The target was a response regulator from Ekhidna sp., or possibly one domain of it.

Target sequence: MKLFTIDDDELIHKLYGLYLNDLMSGYRMESFFNGYDAIKYFEDHHSDGFDLPDLIILDINMPIMDGVEFLHQFNTIAPLLSKVPSIFIVTSCLLEEDYLRNLNYVTGVFNKPILKNTLKDMIFNQMQYD

Starting minibinder sequence: SLKELEKTIKKYKKQIRSYIEQVKELEEIIEELEEKYERLKEEGDDERKEVLDDINFFKKILKQIKKRLEKAQEDLVEAMKKYEEALKNQ

Here is the predicted structure of the unmutated complex.
Amino acid sequence: MKLFTIDDDELIHKLYGLYLNDLMSGYRMESFFNGYDAIKYFEDHHSDGFDLPDLIILDINMPIMDGVEFLHQFNTIAPLLSKVPSIFIVTSCLLEEDYLRNLNYVTGVFNKPILKNTLKDMIFNQMQYD
Amino acid sequence: SLKELEKTIKKYKKQIRSYIEQVKELEEIIEELEEKYERLKEEGDDERKEVLDDINFFKKILKQIKKRLEKAQEDLVEAMKKYEEALKNQ
């Protein structure tokens, strides 16, 4: 299981890391603090499934490249990927939930931060379909 | 419109329920870590220090979530006032 966390808040990456440590062993997590760095990673690593994530937890409000901008750039890269991740948006404002759920490659939208039990469900659902 | 205001109120209520659940989860995590901290009085200082750091981190997150909960509750009250005003003008 490889997970990307894309969020400009250092505390969020630490929170999810502590949750994952309690929920499972043998996971890999990579943290990106803006959408641009995450897109650069995909541009450089799109052909090897080991380097690609199974899950992305994506924040919307970030400097440099926000989460919606990331998804627009991701649309051009996704056809080249040997494995396409499940993308879960987290947001502090659920008023845009319907719009966000309709964006390409979005599997779900949640209130920021996600619950530990929600993260557990994401992981177990992903493992069932491998 | 009244329909849009109803949708807004529903979203705020959903957000509030999420924050309440997060508070409960965080309080349980902190309690478990505090019990572990007390059990480690007889262990090495490094492990006990790591548990204390985690307690302080989760308490910081809990404080942030409680502030978000309070803000969401205020936003819900404001949205409900707008809904009642719109109902009177219909």

Nothing here was measured: all structures and all effects on binding were computed predictions.

Round 1 tried Ile65→Tyr in the binder's second helix, where isoleucine rested against the target's Pro113. The substitution was predicted to destabilize the complex greatly. The variant could not be placed reliably on the target, so its contacts were unknown. A long aromatic side chain with a polar tip may have been too much for a space suited to a compact aliphatic one.

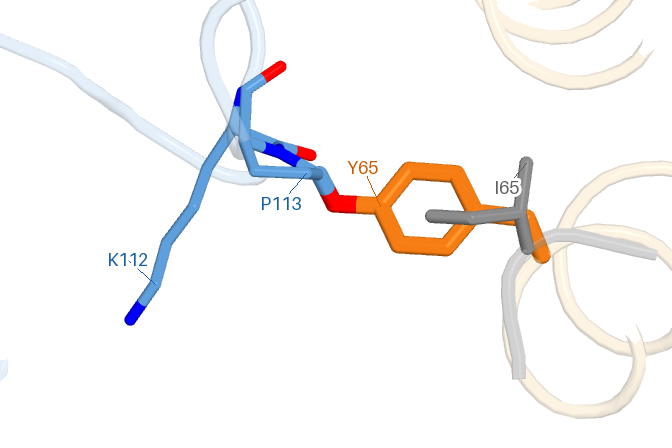
Ile65→Tyr beside target Lys112 and Pro113, with the old side chain in gray, the new one in orange and target residues in blue. Each close-up shows one of several predicted models, with close polar atoms joined by dashes; the text goes by what most predictions agree on, which may be fewer bonds.

Round 2 combined Tyr12→Phe, Ser18→Phe and Glu25→Arg in the first helix. Tyr12 had grazed target Leu95, Ser18 had hydrogen-bonded to target Asn111, and Glu25 had lain against target Leu115 and Lys116, bonding to the Lys116 backbone and to Asn117. A large destabilization was predicted, and no dependable binding geometry emerged. Phenylalanine lacks serine's hydroxyl, and arginine cannot accept hydrogen bonds as glutamate does, so either could have been responsible.

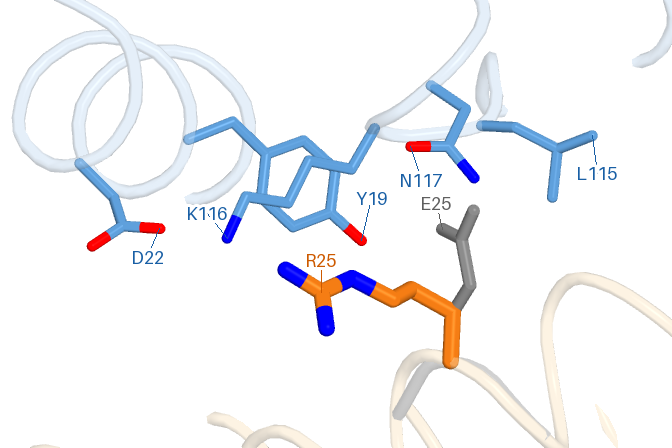
Glu25→Arg near target Tyr19, Asp22, Leu115, Lys116 and Asn117, with the variant overlaid on the earlier design's pose.

In round 3, Lys11→Glu came with Phe58→Val and Gln64→Leu. Lys11 had touched target Leu95 and formed salt bridges with target Glu97 and Asp98. On the second helix, Phe58 had covered target Leu15 and Leu18, while Gln64 only brushed target Leu11. Together, the substitutions were predicted to destabilize the complex severely, and the new contacts could not be established. Repulsion between the glutamate and the two target acids was plausible, as was lost hydrophobic coverage at position 58, but neither was tested separately.

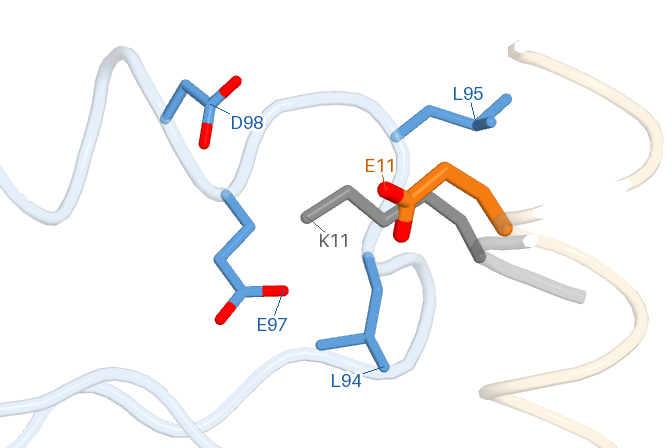
Lys11→Glu with target Leu94, Leu95, Glu97 and Asp98.

Round 4 made Glu21→Asp, Leu26→Ala and Asp54→Glu. Glu21 had leaned on target Leu115, while Leu26 and Asp54 made marginal contact with target Tyr19 and Leu18, respectively. The prediction was a less stable complex. Asp21 kept no consistent hold on the target, Ala26 just reached Leu115, and Glu54 still only skimmed Leu18. Binder Glu25 also lost its hydrogen bond to target Asn117, and binder Arg68 came close to the like-charged target Lys112. Several small costs may have added up.

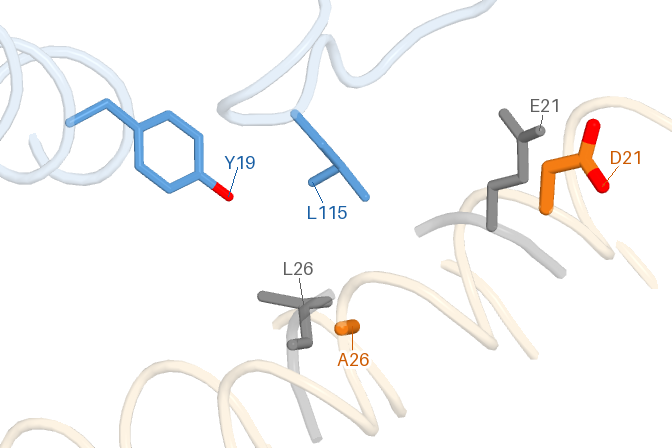
Glu21→Asp and Leu26→Ala with target Tyr19 and Leu115.

Round 5 tested Gln22→Val, midway along the first helix. The glutamine had hydrogen-bonded to the backbone of target Pro113 and nestled against that residue and Leu115. Valine was predicted to be strongly destabilizing. It touched target Leu15 and Pro113, but the binder shifted, separating its Thr8 and Lys11 from target Leu95 and breaking the salt bridge to target Glu97. The glutamine's hydrogen bond, which a valine side chain cannot make, probably helped align the whole helix.

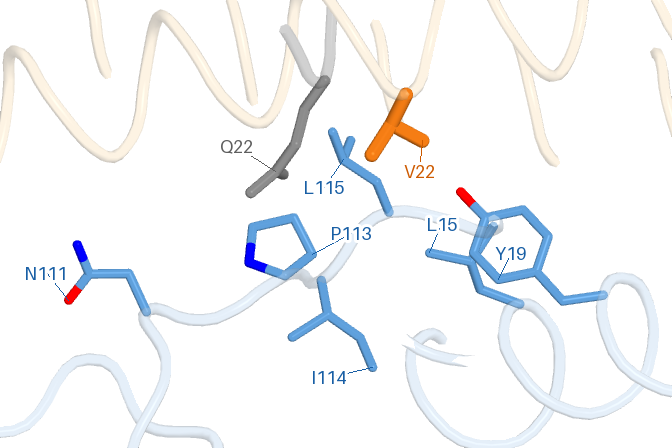
Gln22→Val among target Leu15, Tyr19, Asn111, Pro113, Ile114 and Leu115.

Gln64→Val, in round 6, altered a second-helix residue that scarcely reached target Leu11. It was predicted to destabilize the complex. Valine made no lasting target contact, binder Phe57 and Lys60 both came away from Leu11, and binder Glu25 lost its bond to target Asn117. Side chains that branch next to the backbone tend to suit helices poorly, which may have disturbed the neighbors.

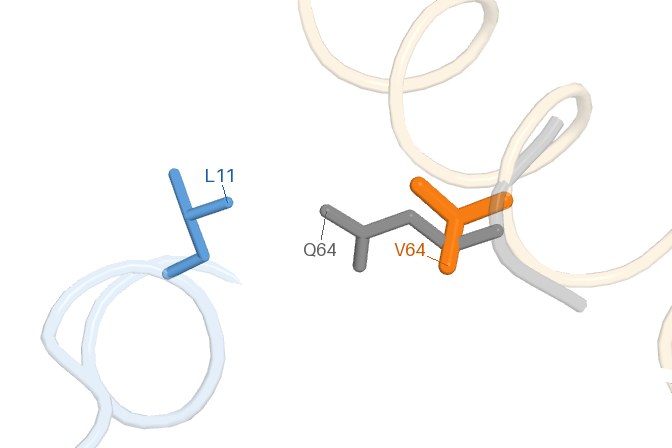
Gln64→Val beside target Leu11.

Round 7 introduced Phe57→Trp where a second-helix ring sat against target Leu11, Lys14, Leu15 and Leu18. The modelled complex became far less stable. Of those four partners, tryptophan kept only Lys14 and Leu18, and the binder moved, pulling its Thr8 and Lys11 off target Leu95. The double ring apparently did not fit where the single ring had, so a larger hydrophobic side chain covered less of the patch.

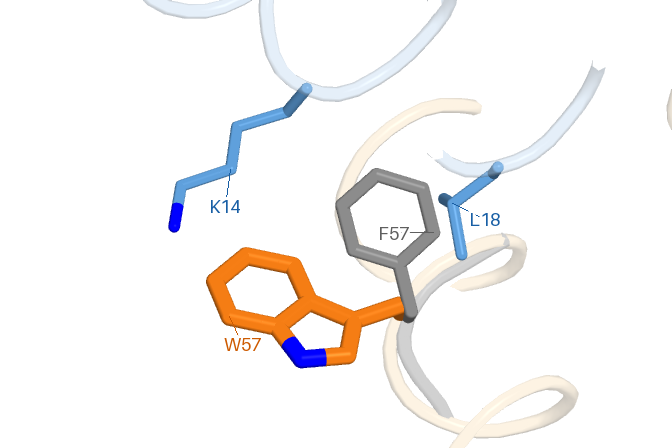
Phe57→Trp with target Lys14 and Leu18, the old binder overlaid on the new pose.

Round 8 tried Asp54→Gly at a second-helix position in glancing contact with target Leu18. This was predicted to destabilize the complex greatly, and it left the binder's placement uncertain. So faint a contact did not explain the result. Glycine's flexibility may have loosened the helix just ahead of binder Phe57 and Phe58.

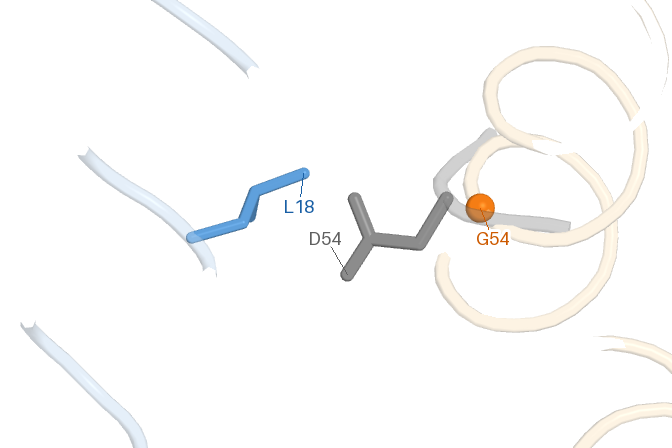
Asp54→Gly beside target Leu18.

Round 9 brought together Lys7→His, Tyr12→Phe and Phe57→Tyr. Lys7 had formed a salt bridge with target Asp98, Tyr12 had been at the fringe of target Leu95, and Phe57 had occupied the patch around target Leu15. Severe destabilization was predicted, with no trustworthy structure to inspect. A mostly uncharged histidine could have weakened the salt bridge, or the new hydroxyl at position 57 could have been costly to bury among leucines.

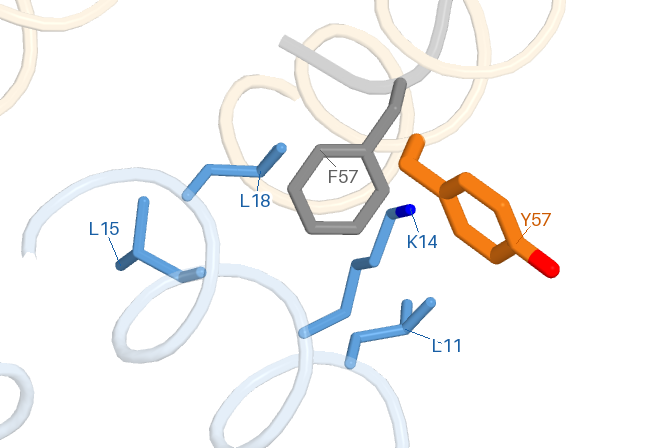
Phe57→Tyr with target Leu11, Lys14, Leu15 and Leu18.

Round 10 combined Thr8→Ile, Lys11→Asn and Phe58→Tyr. Thr8 and Lys11 had both touched target Leu95, with the lysine also pairing with target Glu97 and Asp98, and Phe58 had rested on target Leu15 and Leu18. The set was predicted to stabilize the complex, and this variant replaced the starting design as the incumbent. Ile8 stayed on Leu95, Asn11 gave up the salt bridges but met both Leu94 and Leu95 of the target, and Tyr58 added target Tyr19 to its partners. A closer fit to the leucine loop and wider aromatic coverage probably outweighed the lost charge pairs, although no single substitution could be credited.

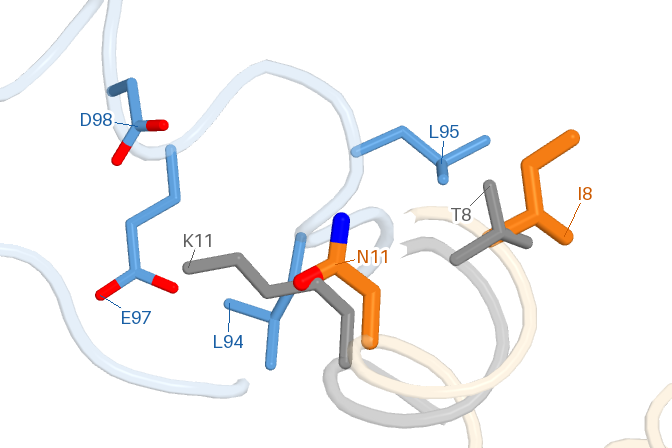
Lys11→Asn and Thr8→Ile with target Leu94, Leu95, Glu97 and Asp98.

Round 11 made Leu33→Lys farther along the first helix, where leucine had no regular contact with the target. The prediction was a more stable complex, so the lysine was carried forward with the previous three substitutions. It formed a salt bridge with target Asp22, and binder Ile29, a turn away, settled against target Lys116. The long, positive side chain seemed to extend the interface to an acid that leucine could not use.

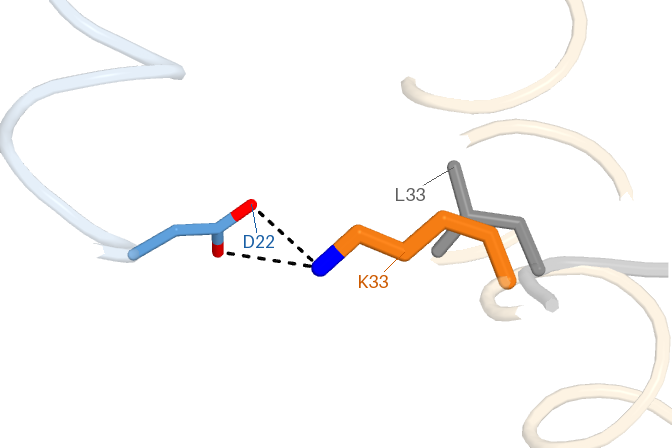
Leu33→Lys beside target Asp22.

Round 12 applied Lys14→Arg, Ser18→Ala and Glu25→Gln to the new incumbent. Binder Lys14 had touched target Leu94 and paired with Glu97, close to the target's like-charged Arg101. Ser18 had bonded to target Asn111, and Glu25 to the backbone of target Lys116 and Asn117. The trio was predicted to destabilize the complex markedly. In a shifted arrangement, Arg14 met Leu94 and Asn111 but made no salt bridge, Ala18 hardly reached Asn111, and Gln25 retained the bond to Lys116 but not to Asn117. Binder Gln15 also lost its bonds to target Ser92 and Asn111. Each substitution gave up a polar interaction, so all may have contributed.

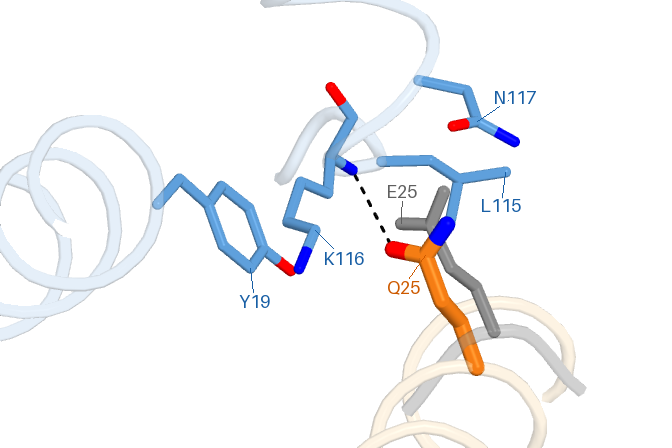
Glu25→Gln with target Tyr19, Leu115, Lys116 and Asn117.

In round 13, Lys14→Arg was joined by Tyr19→Ile and Phe57→Gly. The binder's Lys14 had engaged target Leu94 and Glu97, its Tyr19 had lain against target Asn111, and its Phe57 had covered the leucine patch. These changes were predicted to destabilize the complex. The binder repositioned, with Arg14 keeping only Leu94, Ile19 meeting target Pro113, and Gly57 just grazing target Leu18. Binder Gln15 again lost its hydrogen bonds. Removing the ring and the salt bridge probably hurt, perhaps partly offset by a new bond from binder Tyr58 to the Leu18 backbone.

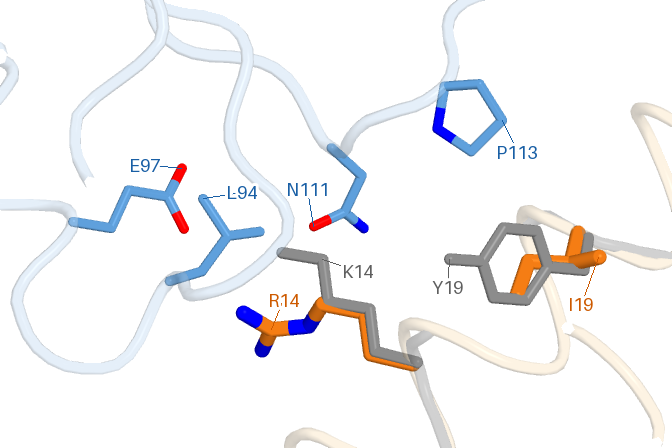
Lys14→Arg and Tyr19→Ile with target Leu94, Glu97, Asn111 and Pro113, the old binder overlaid on the new pose.

Round 14 tested Tyr58→Ala, at the ring spanning target Leu15, Leu18 and Tyr19. A large loss of stability was predicted. Alanine reached only Leu18, and the binder slid, parting its Asn11 from target Leu95 and its Lys14 from target Leu94 and Glu97. The ring's bulk on the second helix likely helped seat the first helix as well.

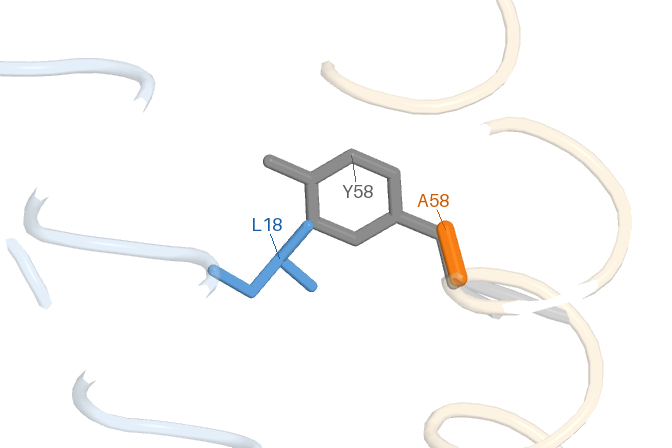
Tyr58→Ala beside target Leu18, the old binder overlaid on the new pose.

Round 15 examined Ser18→Ala alone, where serine touched and hydrogen-bonded to target Asn111. Compared with the incumbent, the complex was predicted to be greatly destabilized. Alanine made only faint contact with target Asn111, Lys112 and Pro113. Binder Lys14 lost its salt bridge, and binder Gln15 its bond to the backbone of target Ser92. One hydroxyl thus appeared to support a wider polar network, and its removal might have accounted for much of round 12's result.

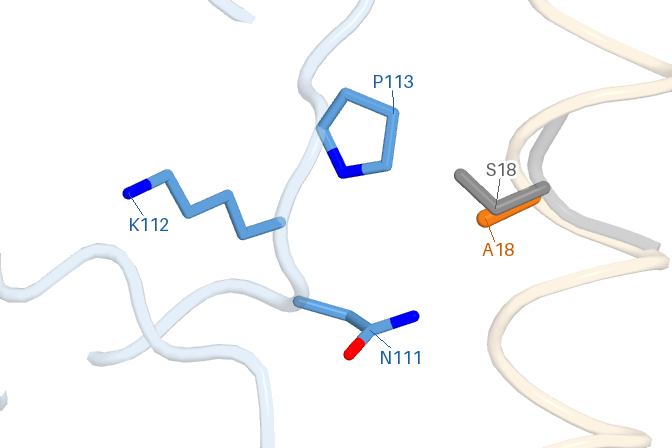
Ser18→Ala with target Asn111, Lys112 and Pro113, the old binder overlaid on the new pose.

Glu21→Asn, in round 16, changed a first-helix residue lying against target Leu115. Predicted stability was essentially unchanged, and the incumbent stayed. Asparagine preserved the contact, suggesting that a negative charge was unnecessary here. The aspartate of round 4 had kept the charge yet lost the contact, though alongside other substitutions.

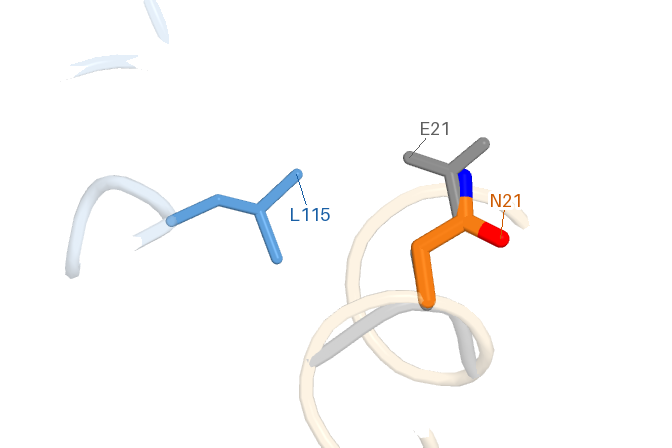
Glu21→Asn beside target Leu115.

Round 17 tried Asn11→Arg, Phe57→Tyr and Arg68→Met. In the incumbent, Asn11 touched target Leu94 and Leu95 and bonded to the Leu94 backbone, Phe57 sat on the leucine patch, and Arg68 skimmed target Lys112 and Pro113. The combination was predicted to destabilize the complex strongly. Arg11 bonded to the Leu95 backbone instead, Tyr57 bonded to the backbone of target Leu11 but left Leu15, and Met68 had no persistent partner. Binder Gln15 lost its bond to target Asn111. The new hydrogen bonds apparently did not repay the disturbed fit, though the blame could not be apportioned.

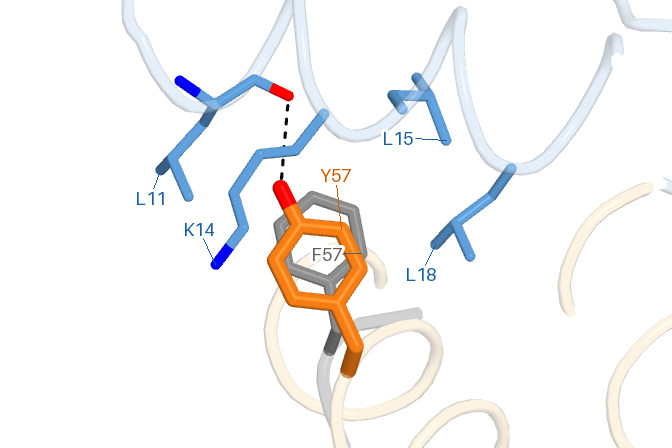
Phe57→Tyr among target Leu11, Lys14, Leu15 and Leu18.

The best design overall was the incumbent from round 11, carrying Thr8→Ile, Lys11→Asn, Leu33→Lys and Phe58→Tyr. It was predicted to form a far more stable complex than the starting design, and its interface was modelled with confidence.

Final sequence: SLKELEKIIKNYKKQIRSYIEQVKELEEIIEEKEEKYERLKEEGDDERKEVLDDINFYKKILKQIKKRLEKAQEDLVEAMKKYEEALKNQ

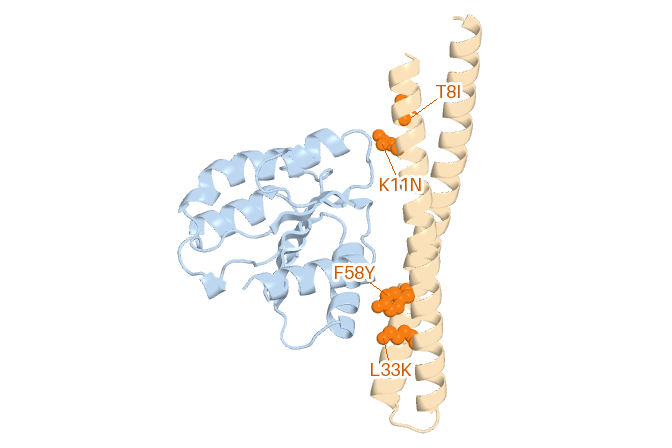
The whole final complex, with the target in pale blue, the binder in pale orange and side chains that differ from the start as orange spheres.

Taken together, the predictions favored a binder whose first helix presented a row of hydrogen-bonding side chains: Gln15 and Ser18 toward target Ser92 and Asn111, and Gln22 and Glu25 toward the target backbone at Pro113, Lys116 and Asn117. Single substitutions supported Ser18 and Gln22 most directly. Lysines at binder positions 14 and 33 flanked this row and paired with target Glu97 and Asp22. Binder Ile8 and Asn11, favored as a set with Tyr58, fitted the target's Leu94 and Leu95 loop, while position 21 accepted either glutamate or asparagine.

On the second helix, the predictions favored hydrophobic side chains of matched size: phenylalanine at 57 and a ring such as tyrosine at 58 over target Leu11, Leu15, Leu18 and Tyr19, and isoleucine at 65 against target Pro113. They argued against making the central polar residues nonpolar, enlarging positions 57 or 65, shrinking position 58, and placing poor helix formers at 54 or 64, even though those two positions hardly met the target.